# Fitting a minibinder to an enamine/imine deaminase

The starting design is a 72-residue minibinder that lays two helices against a mostly helical patch of its target, an enamine/imine deaminase from Gammaproteobacteria.

Target sequence: MSIKRNNPKPRLADSVEYSGLVYLSGQVPNDLTGDITQQTKDVFAKIDSLLAASNSDKTRILSAQVWIKDIKRDFADFNAVWESWMPIENSPARAAVEANMAREQVLVEIMVIAAQA

Starting design: SKKRLRDIRENLRLTAKVMVDEEQSLELFMKVVKVYVKGLSPEDQSEIEKEMRALFKKYQKEYEAREAAANQ

This is the structural model for those sequences.
């Protein structure tokens, strides 16, 4: 069983597949001008794309690590978007914490591990 | 519910745009669509799949036009 690294770059790959699992690098929004709602939807679209490319999908997410720049301000709006995206019966193990990401304009970053079909 | 269908459409429209901009295939996008519509009535599944296929192709044409203009 081999390790597959998708679109590797000097510091990370987009995703890594091994043993029926896919590990996504932390996903940040493409459009950093939006509020938490727009940035979160952008991140979810990127996650959907990467999981589909690795024979997986959001219903197969096992673990999600969420970093939010300003959790007091943005947690409720973030969770509203999450709930519109994630069916309750497929909720992953999740932690959501406050952190400063590498770029100041990034309001949210999400790293997931999912099972492949 | 009507809210669930609106949420599905809204999320899929953004996903279509993102996937087109990432140069992903229609085939891959339709796999994502099938995940979103699972559990809906067959009529709703068919309607949304048809709508999203057309939207993705529209976004592809717009993307190609932007790329052609940017390469001049």
């Amino acid at each position: 069983m081999s390790i597959k690294r998708n679109n590797p770059k000097p510091r990370l790959a987009d995703s890594v597949e091994y043993s029926g699992l896919v590990y996504l690098s932390g996903q940040v929004p493409n459009d950093l001008t939006g509020d938490i709602t727009q940035q979160t939807k952008d991140v979810f679209a990127k996650i959907d794309s990467l999981l589909a490319a690795s024979n997986s999908d959001k219903t197969r997410i096992l673990s999600a690590q969420v970093w939010i720049k300003d959790i007091k301000r943005d947690f409720a709006d973030f969770n509203a978007v999450w709930e519109s995206w994630m069916p309750i019966e497929n909720s992953p193990a999740r932690a959501a914490v406050e952190a400063n990401m590498a770029r100041e304009q990034v309001l949210v970053e999400i790293m997931v591990i999912a099972a492949q079909a | 519910s009507k809210k669930r269908l609106r949420d599905i459409r809204e999320n899929l429209r953004l996903t279509a745009k993102v996937m087109v901009d990432e140069e992903q295939s229609l085939e891959l996008f339709m796999k994502v669509v099938k995940v979103y519509v699972k559990g809906l009535s067959p009529e709703d599944q068919s309607e949304i799949e048809k709508e999203m296929r057309a939207l993705f192709k529209k976004y592809q044409k717009e993307y190609e036009a932007r790329e052609a203009a940017a390469n001049q």

The binder's first helix runs past target Ser84, Lys41, Ala45, Lys46 and Ser49. Its second helix covers target Ala52, Ala53, Asp48, Asp57, Lys58 and Trp85. Every structure and outcome here is computed, not measured in an assay. Each mutant is made from the incumbent, the best design so far, and compared with it.

## 1. N11Y and L28S

Binder Asn11, in the first helix, hydrogen-bonds to the backbone of target Ser84, while Leu28, in the second, rests on target Ala52 and Ala53. What do N11Y and L28S do together?

The modelled interface deteriorates sharply. Tyr11 lies against target Phe44 and Ala45, hydrogen-bonding to their backbone and to Asp48, but Ser28 only grazes its alanines, and binder Glu10 loses its salt bridge to target Lys41. These losses may outweigh the new bonds.

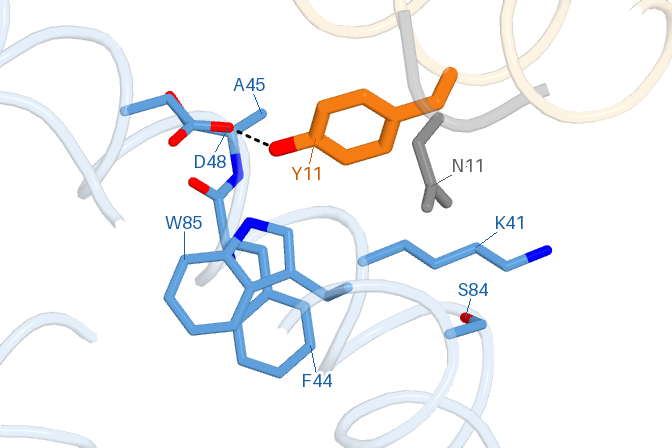
N11Y is shown near target Phe44, Ala45, Asp48 and Ser84, with the old side chain gray, the new one orange and target residues blue. The close-ups each come from a single predicted structure, whose polar contacts are dashed; the text counts only contacts that most of the models share.

## 2. N11Y and Y36F

In the binder's second helix, Tyr36 hydrogen-bonds to target Asp48 and Trp85 and presses against both and Lys58. What if Y36F accompanies N11Y, which again replaces the asparagine bonded to target Ser84?

The result is a predicted loss. Tyr11 makes the same hydrogen bonds as before, while Phe36 keeps the ring's packing but has no hydroxyl for bonding. That may be the cost, although neither substitution is isolated.

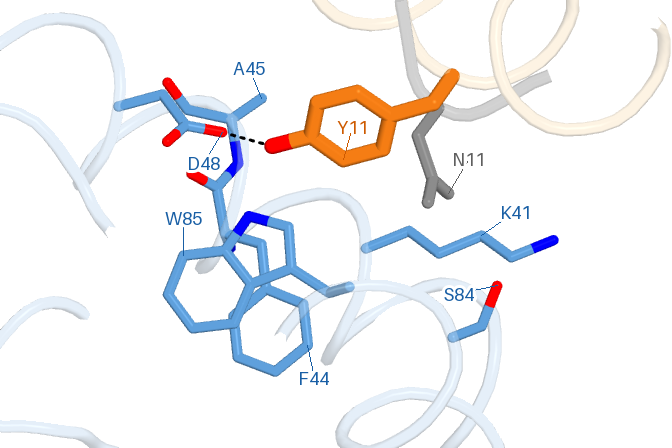
N11Y is shown among target Phe44, Ala45, Asp48 and Trp85.

## 3. T15V

Binder Thr15 sits against target Ala45 from the first helix. How does T15V, which trades a hydroxyl for a methyl group, fare?

The modelled interface improves, and this mutant becomes the incumbent. Val15 touches target Asp48 as well as Ala45. A fully nonpolar side chain of similar shape probably suits the alanine's methyl group and the carbon portion of the aspartate.

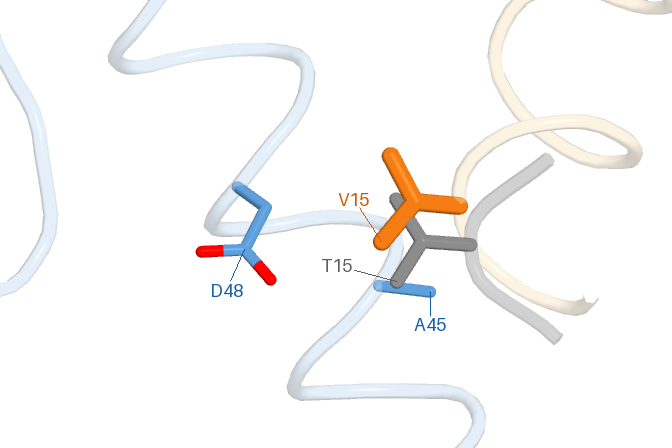
T15V is shown beside target Ala45 and Asp48.

## 4. N11L and Y36F

Binder Asn11 now only brushes target Lys41 and Ser84, while Tyr36 still bonds to target Asp48 and Trp85. What follows from N11L with Y36F?

A large predicted loss follows. The binder cannot be placed reliably, so its new contacts are unknown. Removing the tyrosine hydroxyl is a plausible cause, but the leucine may contribute.

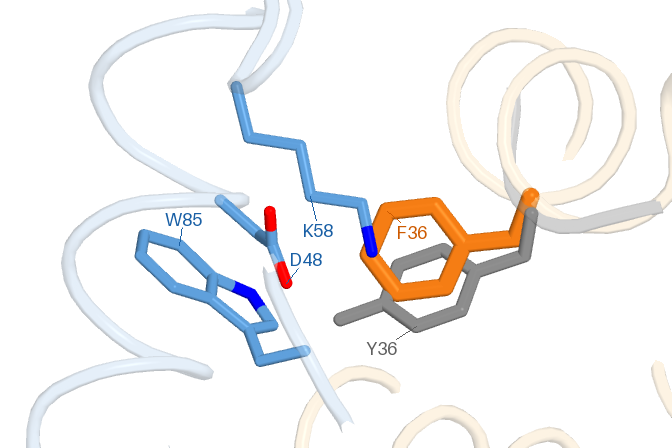
Y36F, overlaid on the earlier design's pose, is shown with target Asp48, Lys58 and Trp85.

## 5. E10Y and M19L

Along the binder's first helix, Glu10 forms a salt bridge with target Lys41, and Met19 touches target Ser49. Do E10Y and M19L help or hurt?

The pair is predicted to be deleterious. Tyr10 and Leu19 touch the same partners, but the salt bridge disappears, as does binder Glu22's hydrogen bond to target Ser49. Packing alone seems not to replace these polar links.

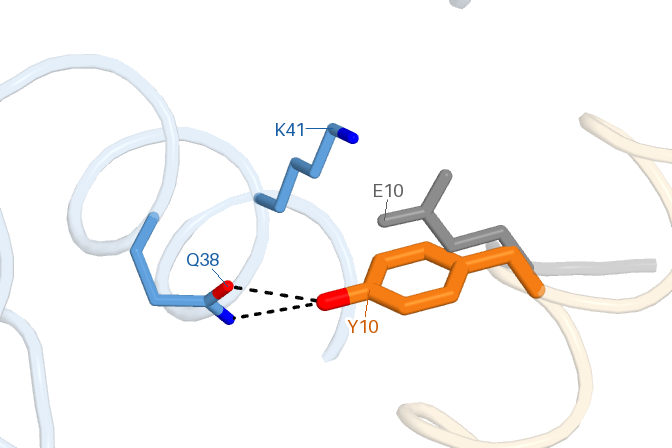
E10Y is shown near target Gln38 and Lys41.

## 6. V32L

Binder Val32, in the second helix, leans on target Asp48. What does the extra carbon of V32L bring?

It brings a predicted loss. Leu32 still meets Asp48, but binder Val35 loses contact with target Lys58. The longer side chain may nudge the next helical turn away from the target.

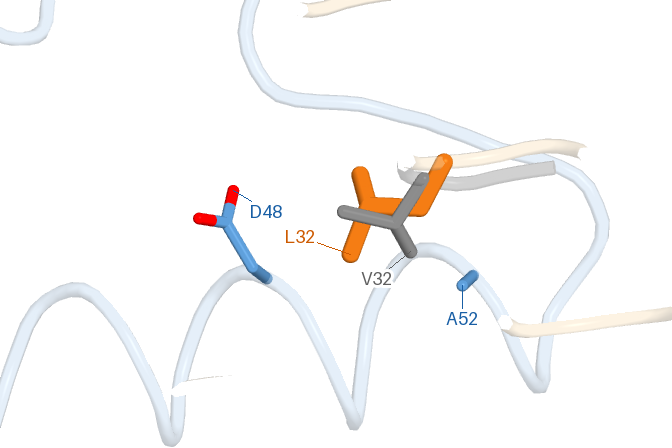
V32L is shown beside target Asp48 and Ala52.

## 7. N11M and E22Q

Binder Asn11 scarcely reaches target Lys41 and Ser84, and Glu22, farther along the first helix, hydrogen-bonds to target Ser49. How do N11M and E22Q fare?

They yield a predicted gain and join Val15 in the new incumbent. Met11 settles against target Lys41, Phe44 and Ala45, while Gln22 preserves the bond to Ser49. Flexible, nonpolar methionine plausibly fills underused space, though the credit belongs to the pair.

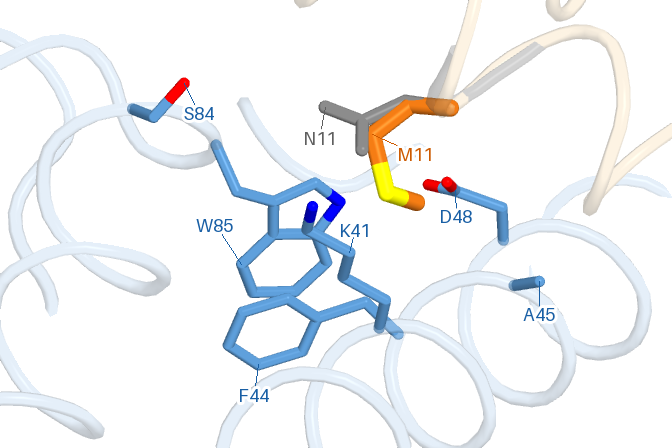
N11M is shown among target Lys41, Phe44, Ala45 and Ser84.

## 8. L14F and L28V

Binder Leu14, in the first helix, lies against target Lys41, and Leu28 covers target Ala52 and Ala53. What happens with L14F and L28V?

The combination is predicted to be roughly neutral, so the incumbent stays. Phe14 adds contact with target Asp42, and binder Gln24 gains hydrogen bonds to target Ser49. However, Val28 gives up Ala53, and binder Glu10 no longer packs against Lys41. The gains and losses may cancel.

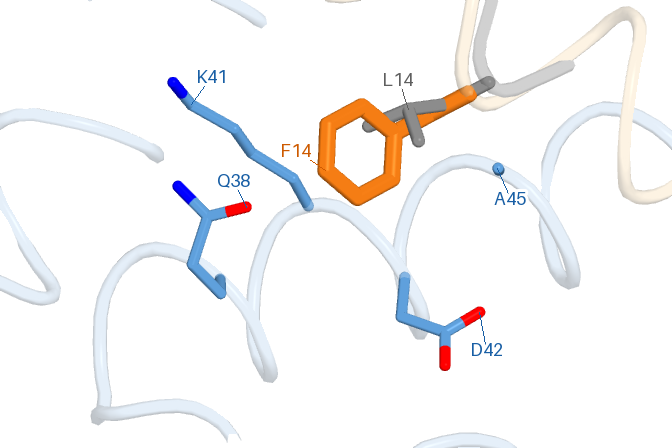
L14F is shown near target Gln38, Lys41, Asp42 and Ala45.

## 9. D7Y and Q22V

Toward opposite ends of the binder's first helix, Asp7 now hydrogen-bonds to target Ser84 and Gln22 to target Ser49. What is the effect of D7Y with Q22V?

The modelled interface deteriorates greatly, and no dependable arrangement of the complex emerges. Valine's side chain cannot hydrogen-bond and tyrosine is much bulkier than aspartate, so both serine contacts may be disrupted.

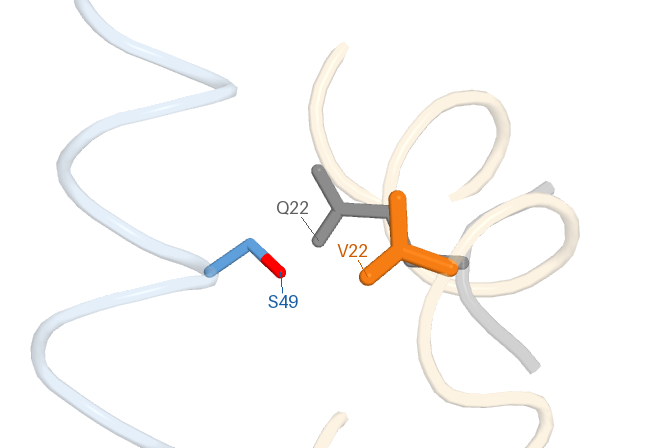
Q22V, overlaid on the earlier design's pose, is shown with target Ser49.

## 10. L14I and V32K

Binder Leu14 contacts target Lys41, and binder Val32 contacts target Asp48. How does a mutant carrying L14I and V32K compare?

It shows a large predicted loss, with the binder's position left uncertain. Lysine might be expected to pair with Asp48, but its length could be a liability, as leucine's may be at position 32. The isoleucine could also be responsible.

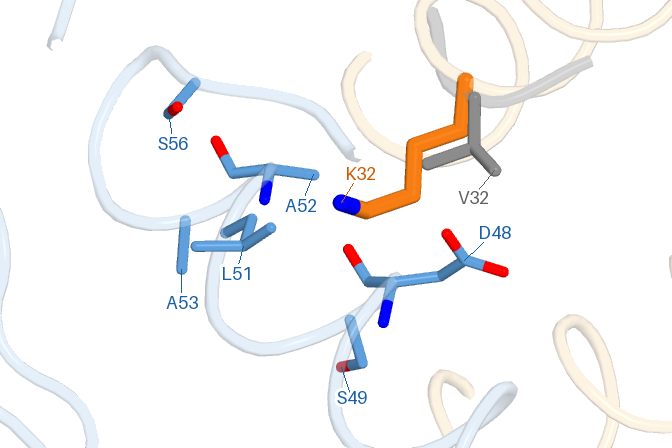
V32K, overlaid on the earlier design's pose, is shown near target Asp48, Ser49 and Ala52.

## 11. Y36L

Binder Tyr36 nestles against target Asp48, Lys58 and Trp85, bonding to the aspartate and tryptophan. What does Y36L do alone?

It is predicted to be strongly deleterious. There is no trustworthy placement to inspect, but leucine lacks both the flat ring and the hydroxyl, suggesting that hydrophobicity alone is insufficient here.

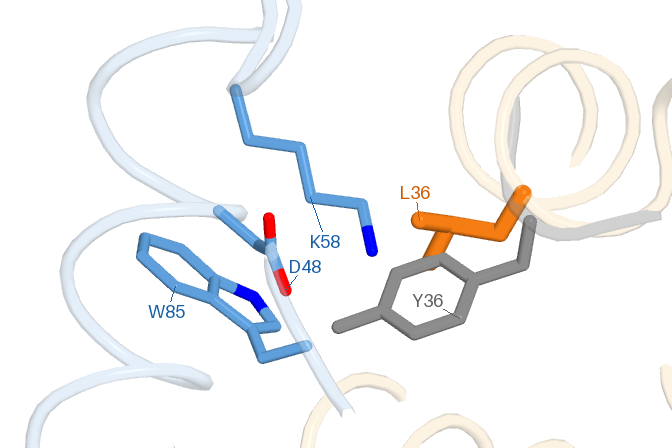
Y36L, overlaid on the earlier design's pose, is shown with target Asp48, Lys58 and Trp85.

## 12. V18Q and Y36Q

Binder Val18, in the first helix, touches target Ala45 and Lys46, while Tyr36 bridges target Asp48 and Trp85. What comes of V18Q with Y36Q?

The predicted loss is large. Gln18 retains only Lys46, and Gln36 exchanges the tyrosine's contacts for a hydrogen bond to target Lys58. Binder Met11 and Val15 also lose target Ala45 and Asp48, respectively. Flexible, polar glutamines apparently cannot reproduce the original packing.

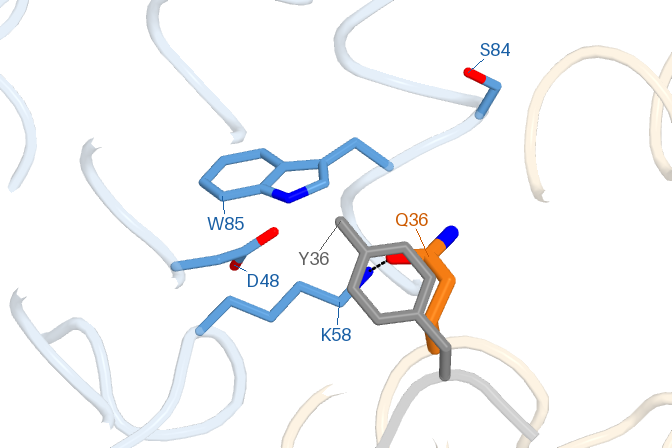
Y36Q is shown among target Asp48, Lys58, Ser84 and Trp85.

## 13. M11F and Y36F

Binder Met11 lies on target Lys41, Phe44 and Ala45, and the hydroxyl of binder Tyr36 bonds to target Asp48 and Trp85. Do M11F and Y36F help or hurt?

The modelled interface deteriorates severely, leaving no clear binding geometry. A rigid ring may fit position 11 less well than methionine, but the missing hydroxyl at position 36 could equally explain the result.

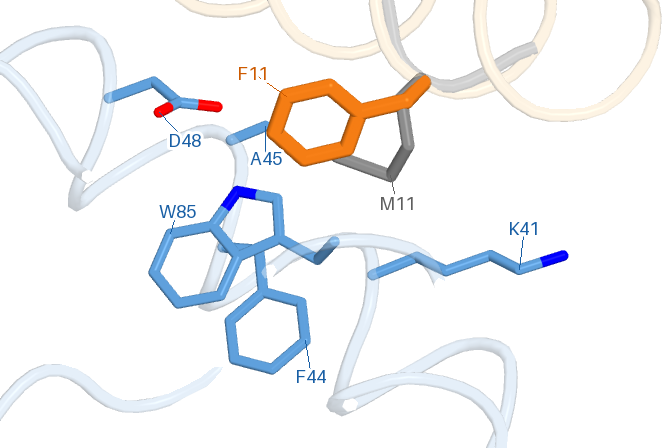
M11F, overlaid on the earlier design's pose, is shown near target Lys41, Phe44 and Ala45.

## 14. Y36G

Binder Tyr36 meets target Asp48, Lys58 and Trp85. What happens when Y36G puts glycine there?

A large predicted loss results. Gly36 makes no consistent contact with the target, and binder Met11 slips off target Ala45. The tyrosine therefore seems to help seat the other helix too.

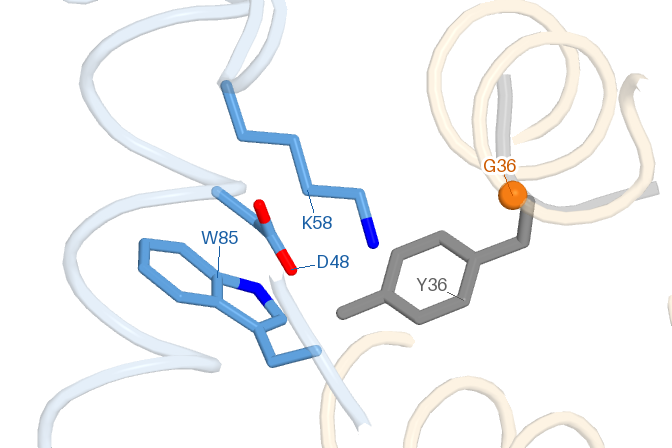
Y36G is shown with target Asp48, Lys58 and Trp85.

## 15. M11E and M19F

Binder Met11 covers target Lys41, Phe44 and Ala45, while Met19 touches target Ser49. How do M11E and M19F fare?

Together they are predicted to be highly deleterious. Phe19 spreads over target Asp48, Ser49 and Ala52, and binder Gln24 bonds to Ser49. Yet Glu11 trades the methionine's packing for a hydrogen bond to target Ser84, and binder Glu10 stops packing against Lys41. A charge at position 11 may cost more than the added contacts return.

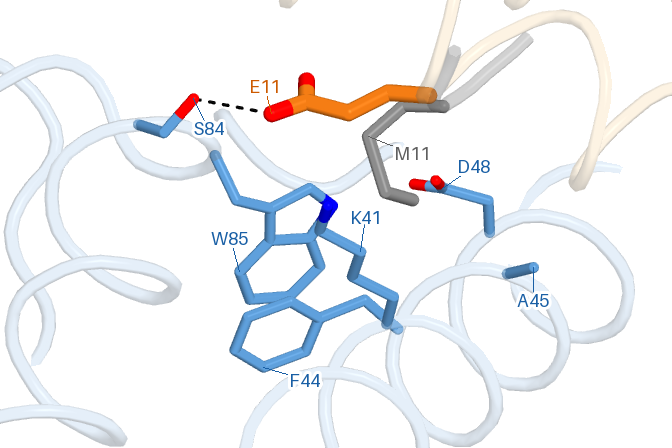
M11E is shown among target Lys41, Phe44, Ala45 and Ser84.

## 16. V15T

Binder Val15 rests on target Ala45 and Asp48. With Met11 and Gln22 now present, what does the reversal V15T do?

The modelled interface deteriorates markedly. Thr15 keeps only Ala45, which binder Met11 no longer reaches. This agrees with the earlier predicted gain from valine and suggests that it also supports the methionine one turn away.

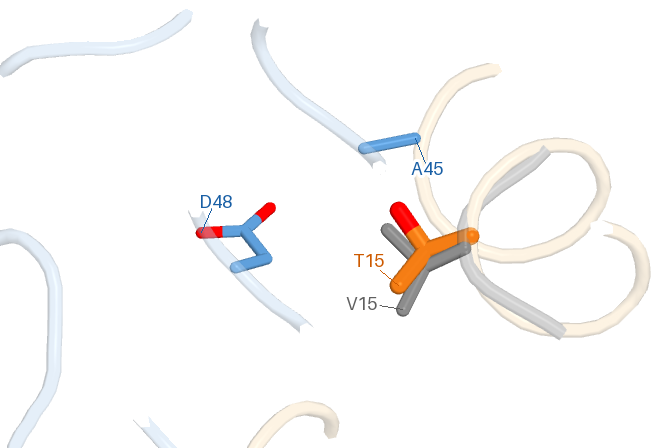
V15T is shown beside target Ala45 and Asp48.

## What this target wants from a binder

The best design is mutant 7, carrying T15V, N11M and E22Q. Its interface is confidently modelled and represents a large predicted gain over the start.

Final design: SKKRLRDIREMLRLVAKVMVDQEQSLELFMKVVKVYVKGLSPEDQSEIEKEMRALFKKYQKEYEAREAAANQ

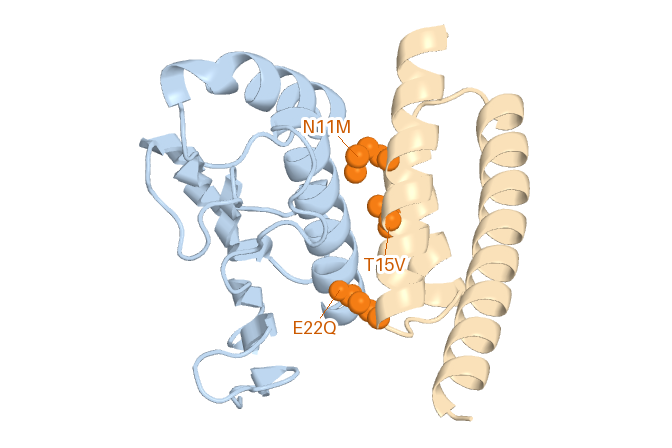
The final complex is shown with the target pale blue, the binder pale orange and the side chains from N11M, T15V and E22Q as orange spheres.

The predictions most clearly favor tyrosine at binder position 36, combining an aromatic ring with hydrogen bonds to target Asp48 and Trp85, and nonpolar valine at position 15, over target Ala45 and Asp48. Compact valine is also preferred to leucine at position 32. Single substitutions support each of these choices.

Evidence elsewhere comes from paired substitutions and is less certain. It favors flexible, nonpolar Met11 against target Lys41, Phe44 and Ala45, and retaining the binder's hydrophobic Val18 and Leu28. Around that core, it favors polar links from binder Asp7, Glu10 and Gln22 to target Ser84, Lys41 and Ser49, respectively.

The predictions argue against replacing binder Tyr36, putting a polar group at position 15 or lengthening position 32 and, more tentatively, against aromatic or acidic residues at position 11. New contacts do not guarantee a predicted gain when existing packing or polar links are given up.